Client: My target is a bacterial YdhG-like domain-containing protein: MKRRTTGTRRKATSAKANKPKTHDDYLAAVAEDKRAALQKLRQAIKSAAPKAEECVSYQVPTFRLNGRFLVAYGAATNHCAFYPGSTVKALKDELKGYDTGNGTIRFPASKPLPTGLVRKLVRLRIEETG

My starting nanobody is: QVQLQESGGGLVQPGGSLRLSCAASGSSIRHYDLGWYRQAPGKQRELVAAIFENGFAFYADSVKGRFTISRDNAKNTVYLQMNSLKPEDTAVYYCTAIDQGGTYEYWGQGTQVTVSS

A model of the two together, with the target as the first chain:
């Protein structure tokens, strides 16, 4: 009987996936104006989901609730971004005038997202994850 | 634990397209965040794209608009559609998965993509 190695050859056991960086570490490397806007966003998310845990997944600062992905955010070259996912489509009417697409809301550092809008998007995400 | 196997790599002319597949076994990918990294000769490994449990997808600037990551939880498979390929996209491409807690990262063995005339 012939034995062949098939499928996945690589595992990371006992080692952490991509030695995680914190949201603080991420934000420290971001330009000051974007950092301020993203800190406001981060606090709005935390206010709507106080039990969510911060982590960094695939180099993206994320929030998880009960181990499940909730929302994420980030800085791009020319803007900030909030990644609430499918709730962008669910709130299409309230998001008119915002730069949106593919579960993403983009905004300039000079125009942080309103806290109330962020909280509403996060609360819808919480409902989606049950 | 999840095991990952990539397929679909090969030689393609500039401007061409390839679709990479990554078949998972051992566990359902439903609750994993999934991604693709690549490593070109003499360069550090870089994130190409990730797709999170909720369907949010993230792309490196160098591939945005040309590459699309997708997942099919029913087939336990993640895909990378690569369009408008450039010689700079030549690399070994690795499928990865991160569990819900973010503690462990699993890697396939890689598939070679070569963009050359």
């Amino acid at each position: 009987m012939k034995r062949r190695t098939t499928g996945t050859r690589r595992k990371a056991t006992s080692a952490k996936a991509n030695k995680p960086k914190t949201h603080d570490d991420y934000l420290a490397a971001v330009a000051e104006d974007k950092r301020a806007a993203l800190q406001k966003l981060r606090q709005a998310i935390k206010s709507a989901a106080p039990k969510a845990e911060e982590c960094v997944s695939y180099q993206v600062p994320t929030f998880r609730l009960n181990g499940r992905f909730l929302v994420a955010y980030g800085a791009a070259t020319n803007h900030c971004a909030f990644y609430p996912g499918s709730t962008v489509k669910a709130l299409k009417d309230e998001l008119k005038g915002y730069d949106t697409g593919n579960g993403t809301i983009r905004f300039p550092a000079s125009k942080p997202l309103p806290t109330g809008l962020v909280r509403k998007l996060v609360r819808l995400r919480i409902e989606e994850t049950g | 634990q999840v095991q990952l196997q990539e397929s679909g790599g090969g030689l393609v002319q500039p401007g061409g397209s390839l679709r990479l597949s990554c078949a998972a076994s051992g566990s359902s990918i439903r609750h994993y965040d999934l991604g693709w990294y690549r490593q070109a000769p003499g360069k550090q490994r870089e994130l190409v794209a990730a797709i999170f449990e909720n369907g949010f997808a993230f792309y490196a600037d160098s591939v945005k608009g040309r590459f699309t990551i997708s997942r099919d939880n029913a087939k336990n498979t993640v895909y990378l559609q690569m369009n408008s390929l450039k010689p700079e996209d030549t690399a070994v491409y690795y499928c990865t998965a991160i569990d819900q807690g973010g503690t462990y990262e699993y890697w396939g063995q890689g598939t070679q993509v070569t963009v050359s005339s």

Where do they meet?

Consultant: Binder residues from all three CDRs and the framework gather around the target's loop residue Tyr58. CDR2 also reaches target strand residues Val60, Arg68, Phe69 and Tyr83. Numbering is sequential along each chain, with no antibody scheme. Every structure and outcome here is computed rather than measured.

Client: Binder Gly35, in CDR1, makes a backbone hydrogen bond to target Tyr58. Is G35S harmful or helpful?

Consultant: Very harmful, the predictions suggest. The variant has no reliable bound arrangement, perhaps because even a small side chain crowds Tyr58. The starting design remains the parent sequence, on which swaps are made until a variant beats it.

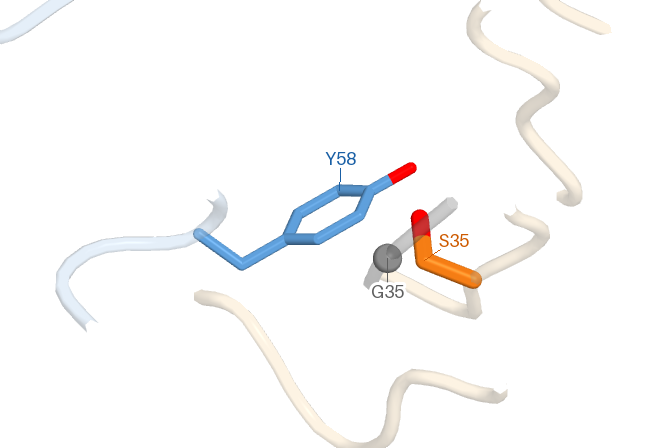
G35S is shown beside target Tyr58, with the old side chain gray, the new one orange and the target blue. Only one of the repeated predictions is pictured each time, with dashes for its possible hydrogen bonds; the description keeps to bonds found in a majority of the models.

Client: Binder Phe52, in CDR2, lies against target Ser57, Tyr58, Val60 and Phe69. Would you expect F52G to help engage the target?

Consultant: No, it should hinder engagement, so Phe52 stays. Glycine makes no lasting contact, and a new hydrogen bond from binder Asp61 to target Thr77 apparently cannot replace the ring's broad packing.

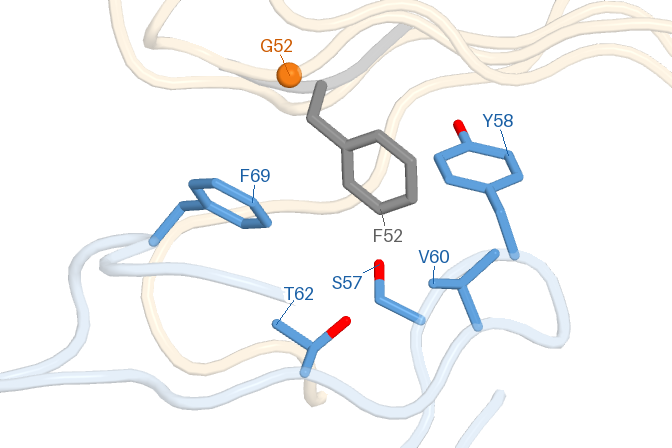
F52G is shown with target Ser57, Tyr58, Val60 and Phe69.

Client: Binder Ala50 rests on target Tyr58, while Glu105 in CDR3 grazes target Lys11, Ala12 and Tyr58. Do A50P and E105Q together make a better binder?

Consultant: No, a worse one is predicted, and neither is kept. Pro50 still meets Tyr58 and Gln105 brushes it, but the binder shifts, separating its Leu47 from target Gln59 and its Phe52 from target Val60. Proline may distort the start of CDR2, though the two effects cannot be separated.

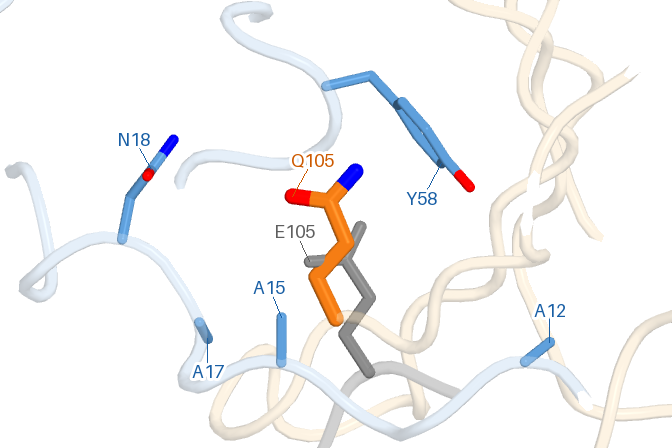
E105Q is shown with target Ala12, Ala15, Ala17, Asn18 and Tyr58.

Client: Binder Ile98, in CDR3, also leans on target Tyr58. Is the interaction likely to be reinforced by I98H?

Consultant: No, it is predicted to be left as is. Histidine keeps that packing and hydrogen-bonds to target Ser57, while binder Leu4 and Tyr104 pick up target Thr6 and Lys11. The cost of burying a polar ring may cancel these gains. Ile98 stays.

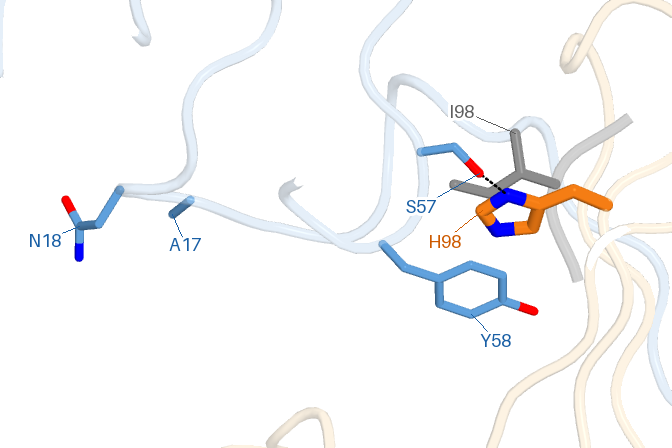
I98H is shown with target Ser57 and Tyr58.

Client: Binder Phe58 touches target Val60, and binder Thr96 hydrogen-bonds to target Tyr58 through both backbone and side chain. Briefly: F58Y plus T96F, and binding?

Consultant: They severely impair predicted binding and are dropped. No dependable complex emerges. I suspect a bulky ring at 96 obstructs target Tyr58, but neither swap is tested alone.

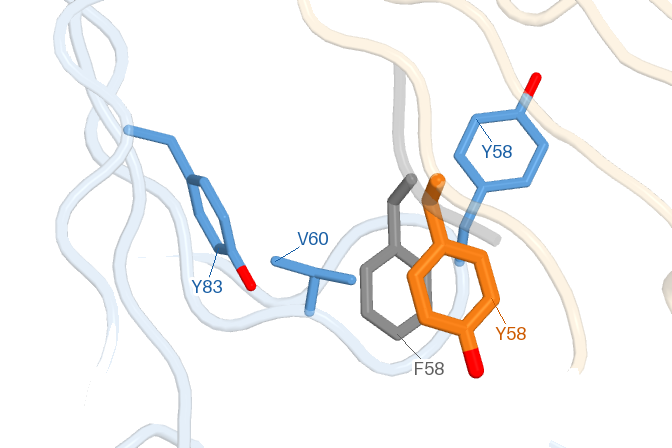
The binder's F58Y is shown with target Tyr58, Val60 and Tyr83.

Client: Binder Asp33, in CDR1, forms a salt bridge with target Arg64, hydrogen-bonds to Ser57, and holds Tyr58 through packing and a backbone hydrogen bond. Is D33A harmful or helpful?

Consultant: Neither, going by the predictions. The binder repositions, and alanine retains only the Tyr58 packing. Aspartate's polar bonds may do little more than repay the cost of shedding water. The parent sequence keeps Asp33.

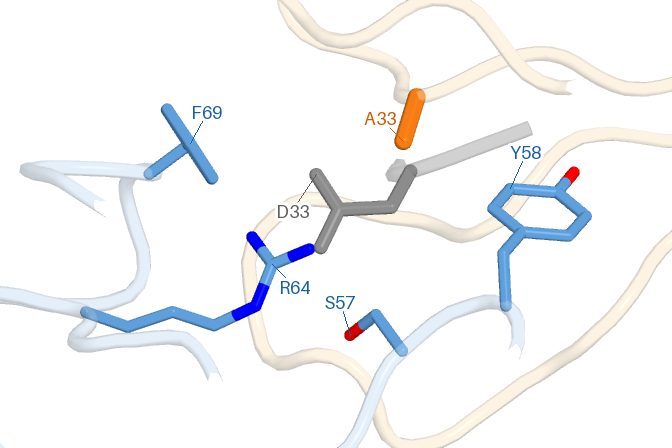
D33A is shown with target Ser57, Tyr58, Arg64 and Phe69.

Client: Binder Tyr106, in CDR3, has no consistent partner on the target. Would you expect Y106F to help engagement?

Consultant: No, modelled engagement seems unaffected. Phenylalanine skims target Thr5, and binder Trp107 leaves target Arg10. The hydroxyl probably matters little at this fringe position, and Tyr106 stays.

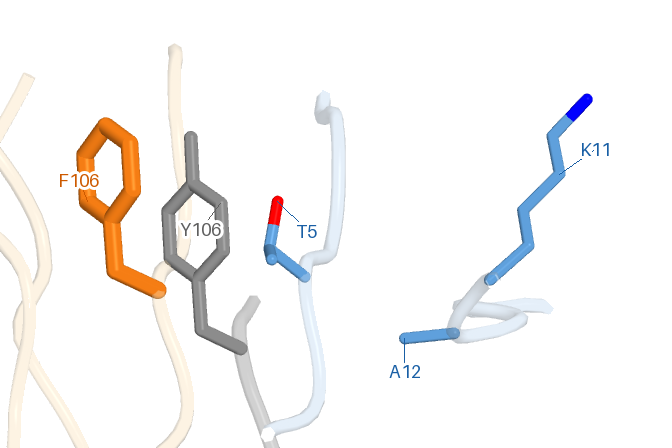
Y106F is shown with target Thr5, Lys11 and Ala12.

Client: Back to binder Asp33, with its links to target Ser57, Tyr58 and Arg64. Does D33T make a better binder?

Consultant: No, a far worse one is predicted, so Asp33 remains. Threonine keeps both Tyr58 contacts but loses the other two. The binder moves, breaking its Glu53 salt bridge to target Arg68 and its Leu47 contact with target Gln59. Since alanine is tolerated, lost charge alone is a poor explanation; threonine's branched shape may fit badly.

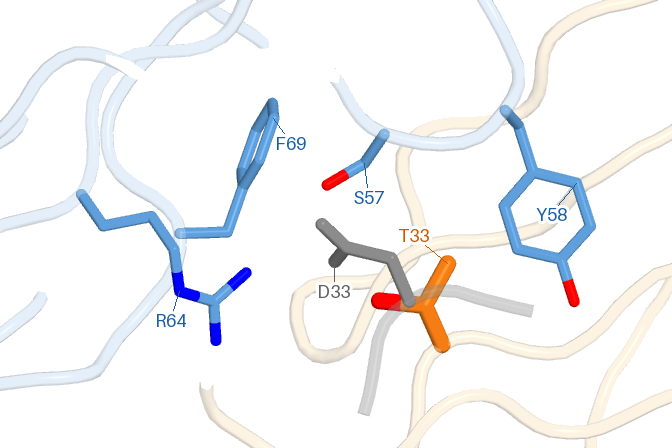
D33T is shown with target Ser57, Tyr58, Arg64 and Phe69.

Client: In the binder's CDR3, Gln100 lies against target Arg68 and Tyr104 just reaches target Ala12. Is the interaction likely to be reinforced by Q100L with Y104N?

Consultant: Yes, reinforcement is predicted, and this variant becomes the parent sequence. Leu100 only grazes target Arg64 and Gly67, and Asn104 has no stable partner. As the binder resettles, its Glu53 hydrogen-bonds to the backbone of target Phe69 and its Glu105 forms a salt bridge with target Lys19, while Leu47 leaves target Gln59. The benefit may come from that repositioning, with neither swap individually credited.

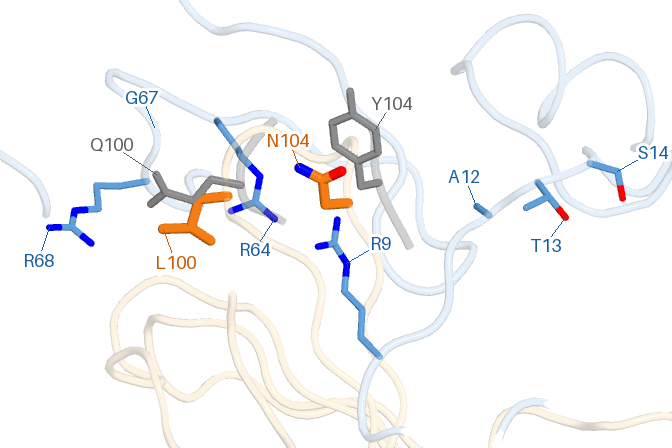
Q100L and Y104N are shown with target Ala12, Arg64, Gly67 and Arg68.

Client: Binder Asn54, in CDR2, sits against target Phe69. Briefly: N54D and binding?

Consultant: It impairs predicted binding, so Asn54 stays. Aspartate keeps Phe69 and adds a salt bridge to target Arg125, and binder Phe56 reaches Phe69 too. Those contacts don't explain the decline, though a charge beside an aromatic patch could be costly.

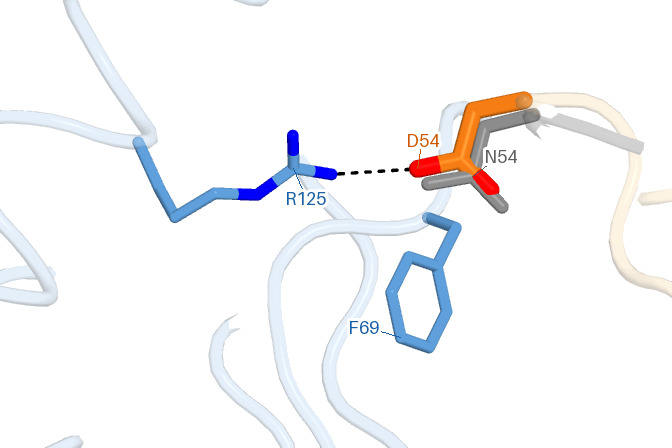
N54D is shown with target Phe69 and Arg125.

Client: Binder Glu105 now has that salt bridge to target Lys19. Is E105L harmful or helpful?

Consultant: Neither, as modelled. The bridge goes, the binder shifts, and leucine lightly brushes target Tyr58. That ion pair therefore seems dispensable, though the parent sequence retains Glu105.

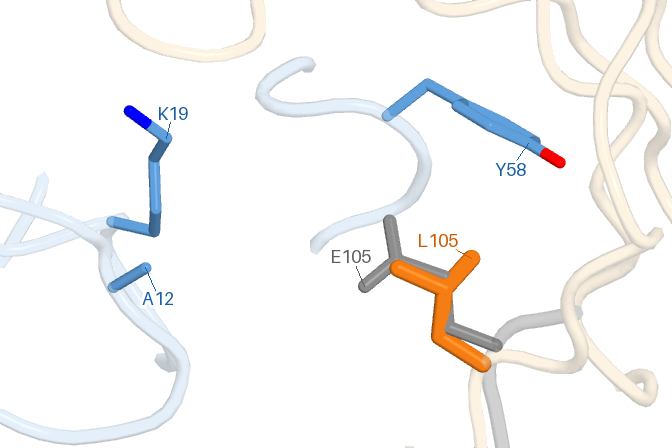
E105L is shown with target Ala12, Lys19 and Tyr58.

Client: Binder Gly35 and Thr96 both hydrogen-bond to target Tyr58. Would you expect G35L with T96Y to help engagement?

Consultant: No, they are expected to hinder it greatly, and both are discarded. The binder cannot be placed with confidence. Two larger side chains plausibly fill the space Tyr58 needs, in line with the earlier variants that enlarge these positions.

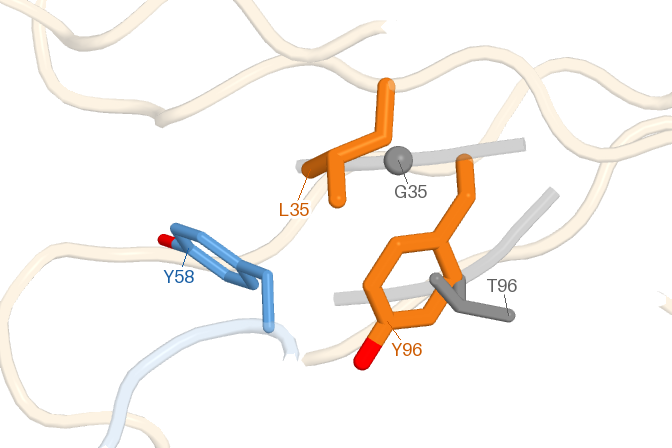
G35L and T96Y are shown with target Tyr58.

Client: Binder Asn104 makes no sustained contact with the target. Does N104E make a better binder?

Consultant: No, it is predicted to be no different. Glutamate finds no regular partner either, so its charge probably has little to act on. Asn104 stays.

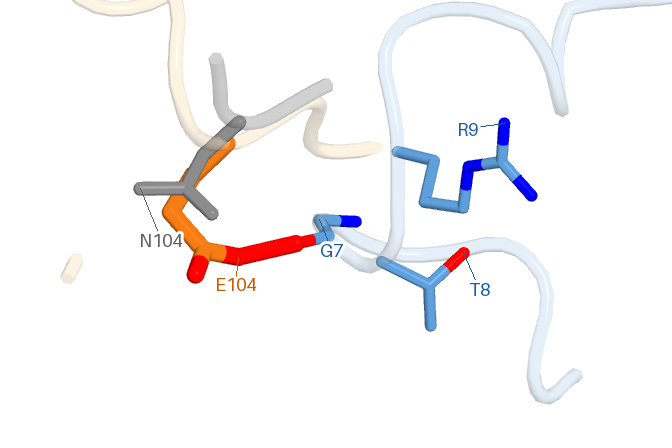
N104E is shown with target Gly7, Thr8 and Arg9.

Client: Binder Phe58, in CDR2, now presses on target Val60 and Tyr83. Is the interaction likely to be reinforced by F58T?

Consultant: Yes, likely reinforced according to the predictions, and Thr58 joins the parent sequence. It only skims Val60, but the binder shifts, bringing its Phe56 onto target Phe69 while its Phe52 leaves target Thr62. A smaller side chain may let the neighbouring rings settle more comfortably.

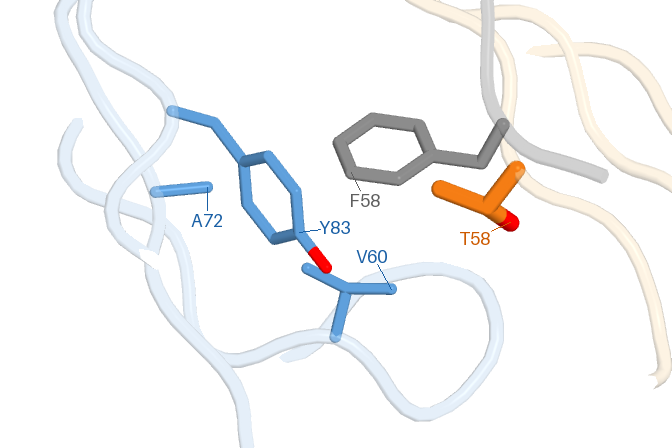
F58T is shown with target Val60, Ala72 and Tyr83.

Client: Binder Asn54 still rests on target Phe69. Briefly: N54S and binding?

Consultant: Essentially no predicted effect, so Asn54 remains. Serine keeps the Phe69 contact as the binder adjusts. Taken with N54D, this suggests that small neutral polar residues suit the spot better than a negative one.

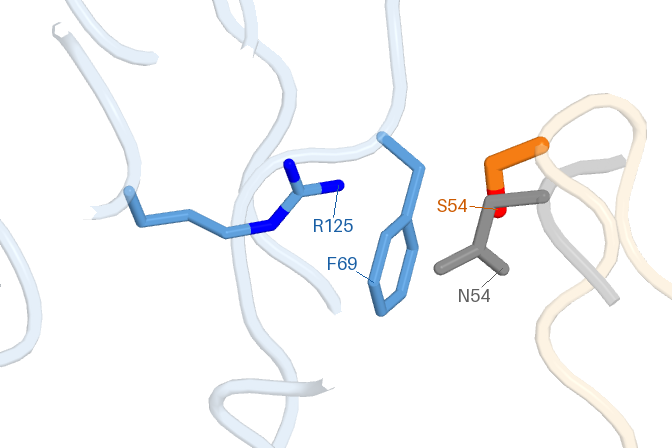
N54S is shown with target Phe69 and Arg125.

Client: Binder Glu53, in CDR2, lies along target Arg68, forms a salt bridge with it, and hydrogen-bonds to the backbone of target Phe69. Is E53D harmful or helpful?

Consultant: Helpful, the predictions indicate, and it is carried forward. Aspartate gives up the packing but keeps both polar links. The binder moves so that its Arg30 backbone hydrogen-bonds to Arg68 and its Leu100 rests against that same arginine. The shorter acid may draw these loops closer to the target.

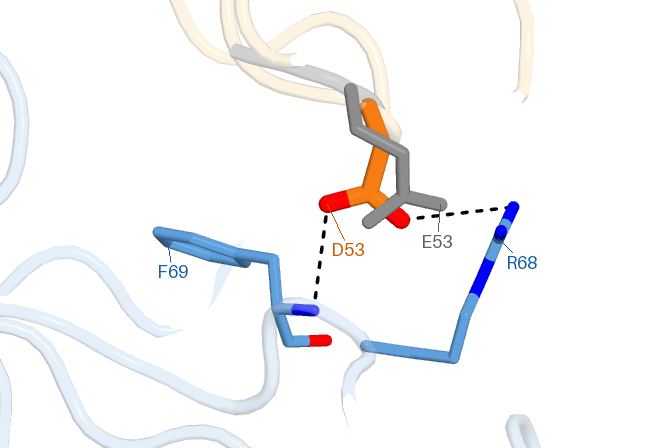
E53D is shown with target Arg68 and Phe69.

Client: Which design comes out best overall?

Consultant: The one carrying E53D, F58T, Q100L and Y104N: QVQLQESGGGLVQPGGSLRLSCAASGSSIRHYDLGWYRQAPGKQRELVAAIFDNGFATYADSVKGRFTISRDNAKNTVYLQMNSLKPEDTAVYYCTAIDLGGTNEYWGQGTQVTVSS

It is predicted to bind far better than the start, with a confidently modelled interface.

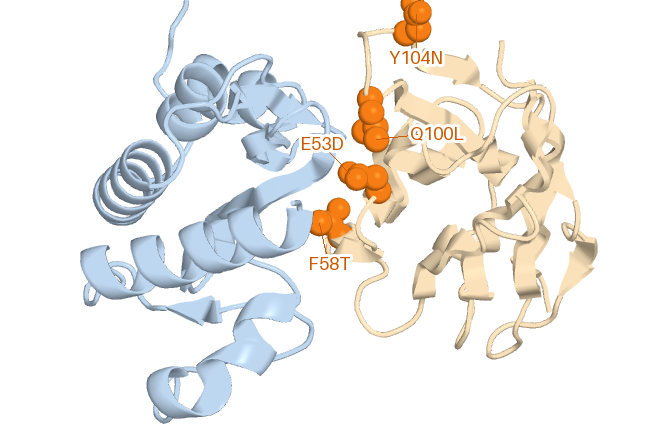
The whole final complex is shown with the target pale blue, the binder pale orange and the side chains that differ from the start as orange spheres.

Client: So what does this target want from a binder?

Consultant: The predictions favor an uncrowded pocket for target Tyr58, with binder Gly35 and Thr96 supplying hydrogen bonds and Asp33, Tyr37, Leu47, Ala50 and Ile98 lining it. Alanine is tolerated at 33 and histidine at 98.

Along the target's strands, they favor binder aromatics at 52 and 56 against target Phe69, a short acid at 53 for target Arg68, a small neutral residue at 54, and threonine over phenylalanine at 58. Binder Leu100 and Asn104 help as a pair, while the single swaps at 104, 105 and 106 change little.

They argue against enlarging binder Gly35, removing the ring at 52, and placing threonine at 33 or aspartate at 54. Aromatics at 96 and proline at 50 are suspect too, though seen only in paired swaps. Overall, the predictions reward a good fit more consistently than an extra salt bridge or hydrogen bond.